User: A lysine on one helix of my target, 6,7-dimethyl-8-ribityllumazine synthase from the Patescibacteria group, meets several side chains of a minibinder. What surrounds it?

Target: MNEDFLKTKIAIVQALYNEELTENLTLKCVAGLISYGLKKKQIAIFKVPGALEVPLFCQHLAKKKKYDALIALGVVIKGETHHFEVVTSESARGCMNVSLAYHIPIIYEIIPAYTLKTAQARAGQNNHNKGIEAARAALFMISALRS

Starting binder: DRLEPTEEAVKELKELLKRFRRLRKRYFKNNKDLSPSERKDVEKWFDYNEKELEEILREVEERLRQQ

In silico complex, binder last:
């Protein structure tokens, strides 16, 4: 396990919509990776405007063949209807398609929520912050794909 | 199983904690019109998340001391 991660490179793609919540997810994700032994230089952070921009940027990064996993972090709060459903479904579908096409794990934690209060709970009030969980999942998948 | 902690890991976690505290300060500077109830909920959210990050730092510091 320890030697598996000495040369590991992970990129975080952070959507900026609801930045206070997404920055918390990102900071916790980085903290988790560091606590597992990665160095800061092994962790890249890229910021995009919103969840709909995440799949294309993940594809851009996947084409570089530089990263062992990608972590998509974001928060989408329901507006007046169809933008919420489109944003959440297409960002998830797009990331899945990139992950399968490029054989790279993309840990998807773009959190959909109906209210700000629910978003806050999912983005930082549980014992397992979704950013911390994403860090663990990324390392798990990197190890699993190497075996 | 985690790699053995280093002084650099502690340094980086302290920097992340500083970034979180700046995020918190900036939020309240930019959101002065919160109701008392909303402010209480947001303060609790920031308290929880700052404490969570402090706990990660403390755990790594403890492992480093045990080497």
């Amino acid at each position: 396990m320890n030697e598996d991660f000495l040369k590991t490179k992970i990129a975080i793609v952070q959507a900026l919509y609801n930045e206070e919540l997404t920055e918390n997810l990102t900071l916790k994700c980085v903290a988790g990776l560091i606590s597992y032994g990665l160095k800061k230089k092994q962790i890249a952070i890229f910021k995009v405007p919103g969840a709909l921009e995440v799949p294309l940027f993940c594809q851009h990064l996947a084409k570089k063949k530089k990263y062992d996993a990608l972590i998509a972090l974001g928060v989408v709060i329901k507006g007046e209807t169809h933008h919420f459903e489109v944003v959440t479904s297409e960002s998830a579908r797009g990331c899945m398609n990139v992950s399968l096409a490029y054989h790279i794990p993309i840990i998807y934690e773009i959190i959909p929520a109906y209210t700000l209060k629910t978003a806050q709970a999912r983005a930082g009030q549980n014992n397992h912050n979704k950013g911390i969980e994403a860090a663990r999942a990324a390392l798990f998948m990197i190890s699993a794909l190497r075996s | 199983d985690r790699l053995e902690p280093t002084e650099e890991a502690v340094k980086e976690l302290k920097e992340l904690l500083k970034r979180f505290r700046r995020l918190r300060k900036r939020y309240f500077k930019n959101n002065k019109d919160l109701s008392p109830s909303e402010r209480k909920d947001v303060e609790k959210w920031f308290d929880y998340n700052e404490k969570e990050l402090e706990e990660i730092l403390r755990e790594v510091e403890e492992r480093l001391r045990q080497q």

Reply: That is target K28, reached by binder N49, E52 and L53. Nearby, target L27, V30, A31 and I34 form a hydrophobic strip under the binder's first helix. All structures and changes in binding here are computed, not measured. Each design mutates the reference, the best binder so far.

User: What does L3->F/R19->K/R63->A do?

Reply: It is predicted to be very damaging. F3 adds contact with target F5 but lacks the leucine's backbone hydrogen bond to Y36. K19 loses the salt bridge to target E23 and sits near the like-charged K40, while A63 gives up a hydrogen bond to the target's S35 backbone.

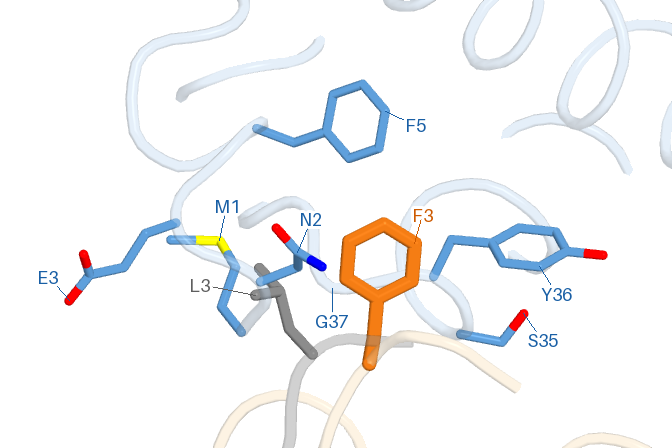
L3->F near target N2, F5 and Y36, with the old side chain gray, the new one orange and target residues blue. Only one of the repeated predictions is pictured each time, with dashes for its possible hydrogen bonds; some don't hold up in repeat predictions, and the text doesn't count them.

User: And L3->M/W45->E/E52->F?

Reply: The modelled interface deteriorates sharply, with no reliable placement of the binder. W45 covers target L21, N24 and Q120, which a small charged glutamate probably cannot do, and phenylalanine cannot replace E52's salt bridge to target K28.

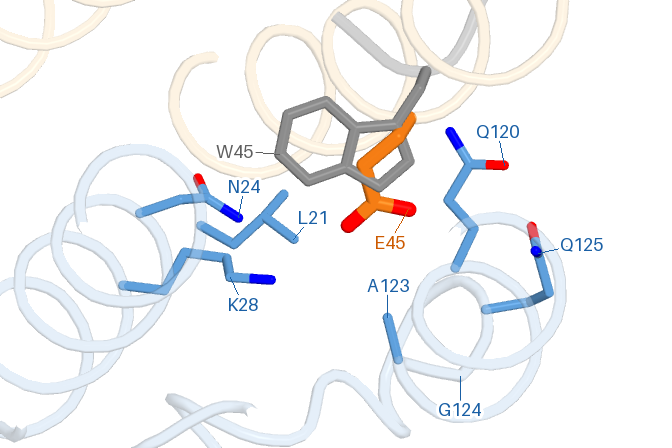
W45->E beside target L21, N24 and Q120.

User: How about F20->L/L53->K/I56->V?

Reply: This is expected to be a much weaker binder, and its position is uncertain. Side chains shrink against target L27 and A31, and K53 would put a positive charge beside target K28. Their separate effects are unknown.

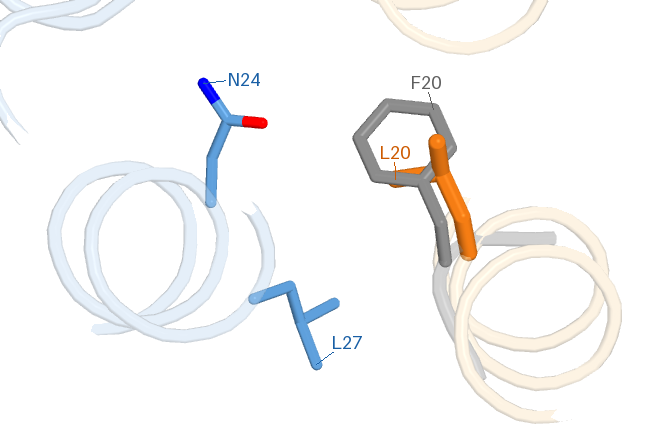
F20->L near target N24 and L27, overlaid on the reference pose.

User: F20->Q/W45->N/E52->Y?

Reply: These mutations are predicted to be severely damaging, leaving no dependable pose. Polar amides replace the rings resting on target L27 and L21, and the acid facing target K28 disappears.

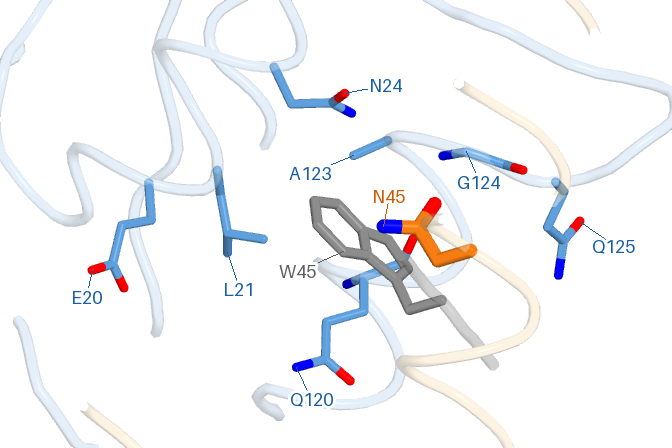
W45->N among target L21, N24 and Q120.

User: What happens with L3->Y/F20->L/N49->E?

Reply: The modelled interface improves, and this becomes the reference. Like the asparagine, E49 hydrogen-bonds to target N24, but it also forms a salt bridge with K28 and a hydrogen bond to N129. L20 stays on target L27, and Y3 lies against target M1, Y36 and G37. A second acid at the lysine is a plausible reason, though no design isolates it.

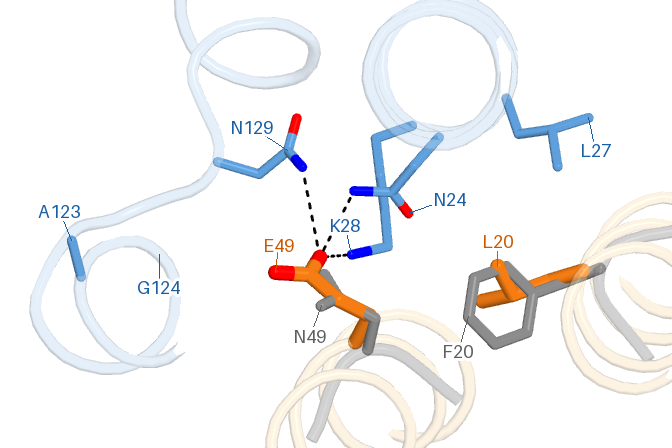
N49->E and F20->L with target N24, L27, K28 and N129.

User: Y27->F/W45->F/F46->W?

Reply: The combination is predicted to be tolerated, with no clear change, so the reference stays. F27 keeps target E20 but leaves L116. F45 trades target L21, N24 and L116 for Q120, while W46 moves from L116 to N24. Binder N30 and D41 gain polar links to target E20 and K117, perhaps offsetting the lost packing.

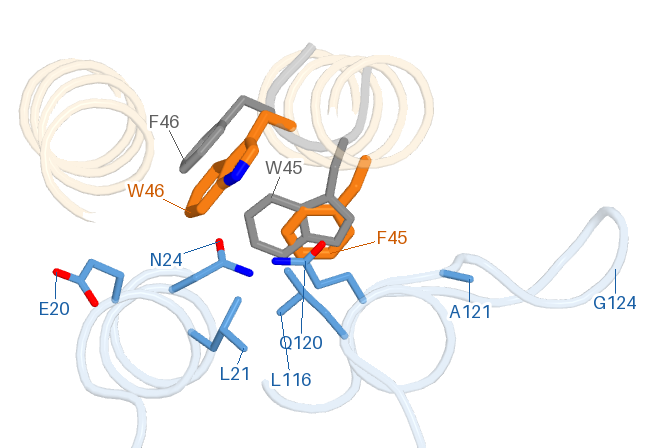
W45->F and F46->W near target N24, L116 and Q120.

User: D1->R/R19->K/Y27->D?

Reply: A far weaker binder is expected, with no trustworthy pose. D27 would replace a ring lying on target E20 with a repelling charge, and the shorter K19 may miss target E23. D1 bonds to target M1 through its backbone, so that mutation is harder to interpret.

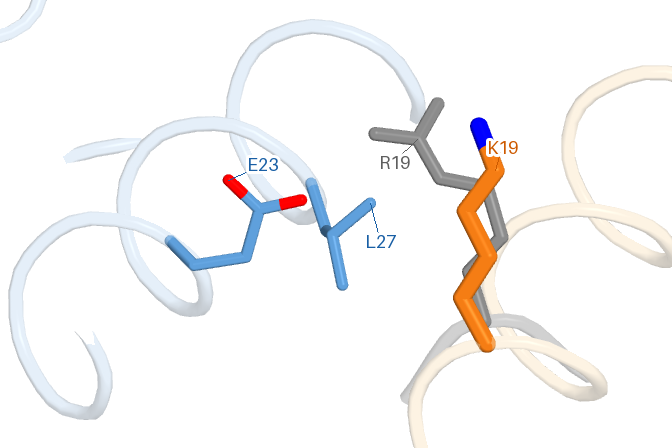
R19->K near target E23 and L27, superimposed on the reference pose.

User: What about E12->W/E38->Y/V42->E?

Reply: The modelled interface deteriorates greatly. W12 keeps target I34 and K40 and adds K39, Y38 finds no lasting partner, and E42 swaps packing on target L116 for a hydrogen bond to Q120. Binder Y27 and W45 also leave L116, but the contacts do not clearly explain so large a drop.

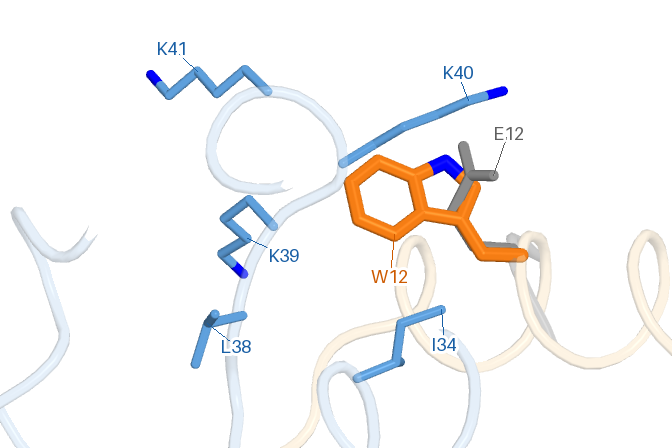
W12 from E12->W beside target I34, K39 and K40.

User: V42->L/E52->M/L53->D?

Reply: This is predicted to be highly damaging. L42 shifts from target L116 to Q120. M52 packs around target K28 but loses the salt bridge and the hydrogen bond to the N129 backbone. D53 makes its own bridge to K28, so an acid merely near the lysine seems insufficient to rescue the design.

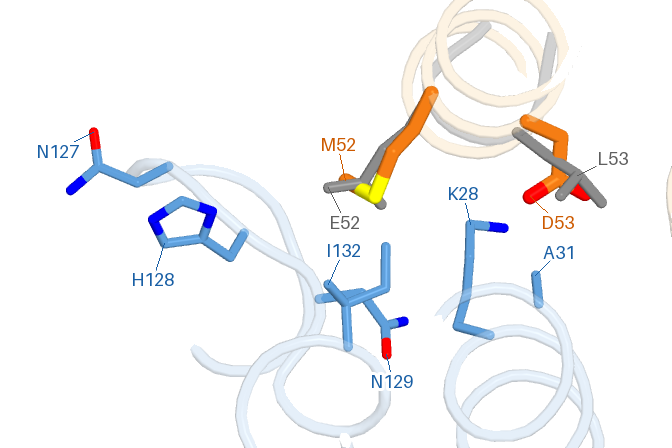
E52->M and L53->D around target K28, N129 and I132.

User: And P5->R/W45->F/F46->W?

Reply: These are predicted to be advantageous and give the new reference, in a shifted pose. Where proline has no steady partner, R5 touches target L6 and hydrogen-bonds to Q42 and the G37 backbone, despite the positive K39 nearby. F45 sits on target L21, Q120 and A123, W46 covers N24, and binder Y27 hydrogen-bonds to Q120. The same aromatic swap is neutral alongside Y27->F, which suggests that R5, the retained tyrosine or both matter.

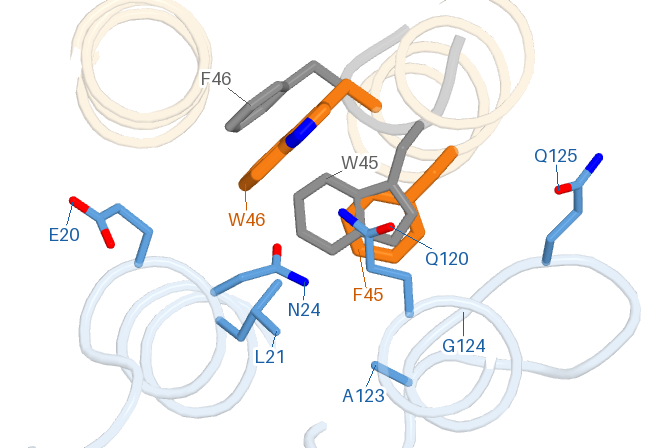
W45->F and F46->W against target L21, N24, Q120 and A123.

User: L13->F/V42->H/I56->W?

Reply: This should be a much weaker binder, by prediction, and it settles into no clear pose. L13 fits against target A31 and I34, and I56 against I132, where large rings may crowd the helices apart. V42 only grazes target Q120.

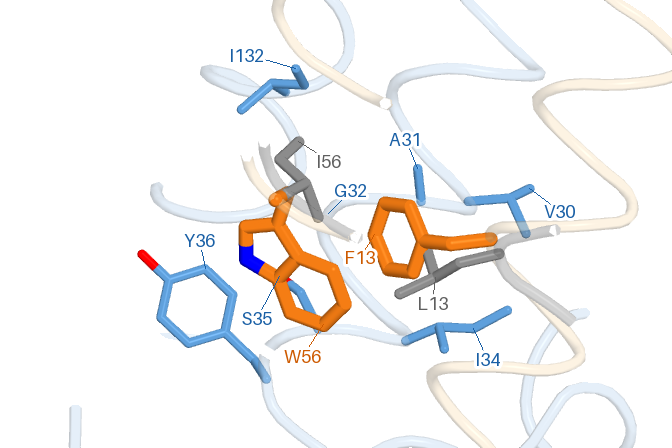
I56->W and L13->F near target A31, I34 and I132, placed on the reference pose.

User: R5->K/R19->A/L20->T?

Reply: The modelled interface deteriorates, though less drastically. K5 keeps the hydrogen bond to target G37 but loses L6 and Q42. A19 still touches target L27 but cannot pair with E23, and T20 exchanges L27 for a hydrogen bond to K28. Arginine's reach and multiple donors may matter at both 5 and 19.

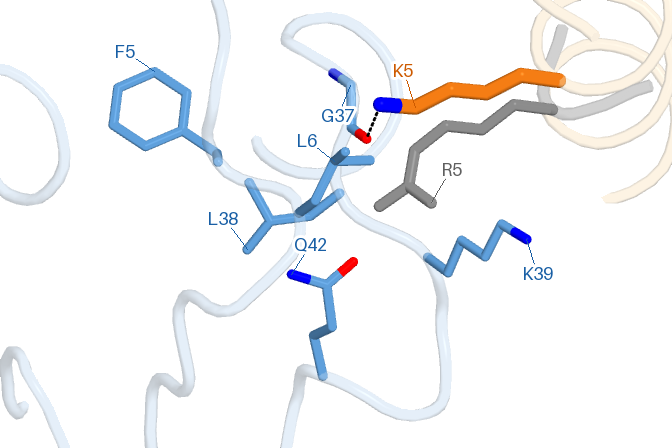
R5->K near target L6, G37 and Q42.

User: How does L16->W/E49->A/I56->N fare?

Reply: It is predicted to be very damaging, and the binder cannot be placed with confidence. Alanine removes E49's side-chain bonds to target N24, K28 and N129. W16 may be too bulky for target V30 and A31, and N56 too polar for I132.

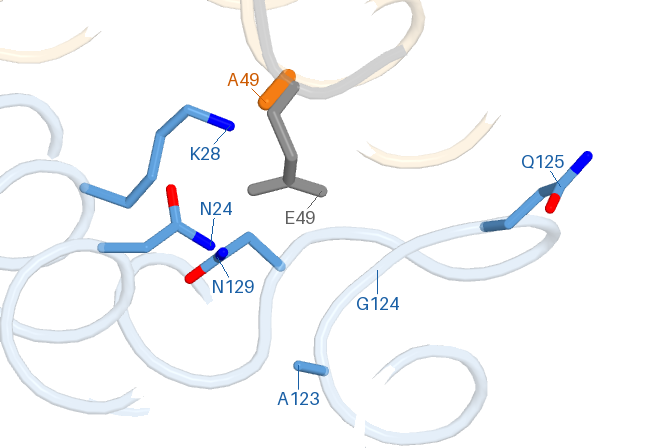
E49->A near target N24, K28 and N129, overlaid on the reference pose.

User: E8->L/L23->E/I56->T?

Reply: A much weaker binder is expected. L8 touches target K39 without the former salt bridge, and T56 only brushes target I132. Binder L23 rests on target E20, E23 and N24, whereas the glutamate holds none of them, probably repelled by the two acids.

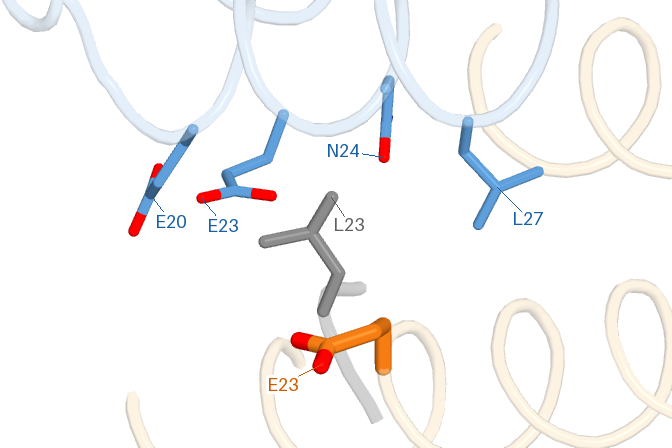
Binder L23->E facing target E20, E23 and N24.

User: W46->S/E52->Y/V60->S?

Reply: The modelled interface deteriorates badly, with no credible pose. The serines would strip away packing on target N24 and S35. Tyrosine lacks the charge of E52, which pairs with target K28 and also hydrogen-bonds to H128 and N129.

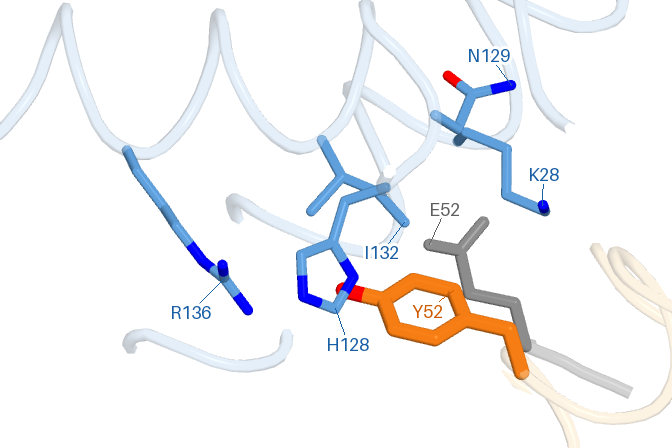
E52->Y near target K28, H128 and N129, superimposed on the reference pose.

User: R19->N/L20->F/E49->Y?

Reply: These are predicted to be strongly damaging, and the pose is unresolved. The side chains that form salt bridges with target E23 and K28 both go. F20 is present in the starting binder, so those losses seem the likelier cause.

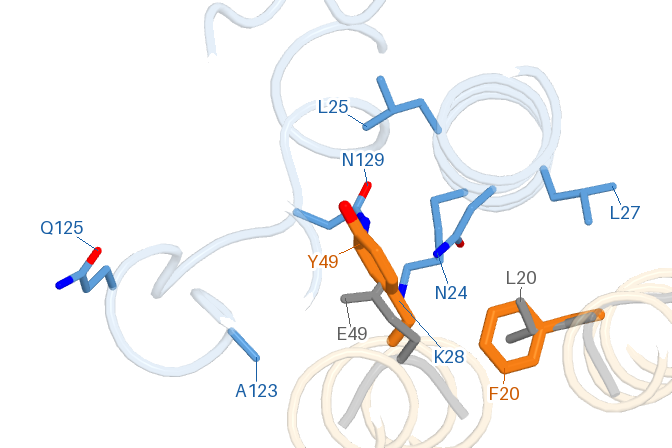
E49->Y and L20->F near target N24, L27 and K28, placed on the reference pose.

User: Which design is best overall?

Reply: The one carrying L3->Y/P5->R/F20->L/W45->F/F46->W/N49->E. Its modelled interface is confident, and it is expected to be a much stronger binder than the start.

Its sequence: DRYERTEEAVKELKELLKRLRRLRKRYFKNNKDLSPSERKDVEKFWDYEEKELEEILREVEERLRQQ

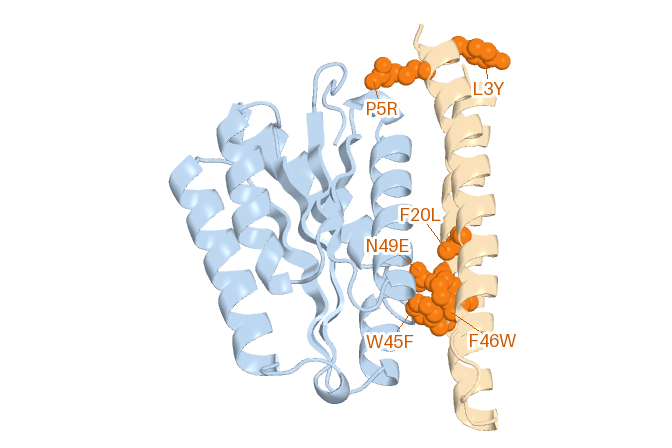
The final complex, with the target pale blue, the binder pale orange and the mutated side chains as orange spheres.

User: So what does this target want from a binder?

Reply: The predictions favor glutamates at binder positions 49 and 52, gripping target K28 and its polar neighbors. They favor arginine at 19 for target E23 and at 5 for G37 and Q42, with E8 facing target K39. Medium aliphatic side chains at 13, 16 and 20 suit the target strip from L27 to I34, as isoleucine at 56 suits I132. Aromatics at 27, 45 and 46 cover the patch around target E20, L21, N24 and Q120.

They disfavor removing those salt bridges, placing acids at binder 23 or 27 near target E20, adding bulky rings at 13, 16 or 56, and making 45 or 56 polar. Because every design combines mutations, each single-position preference remains an inference.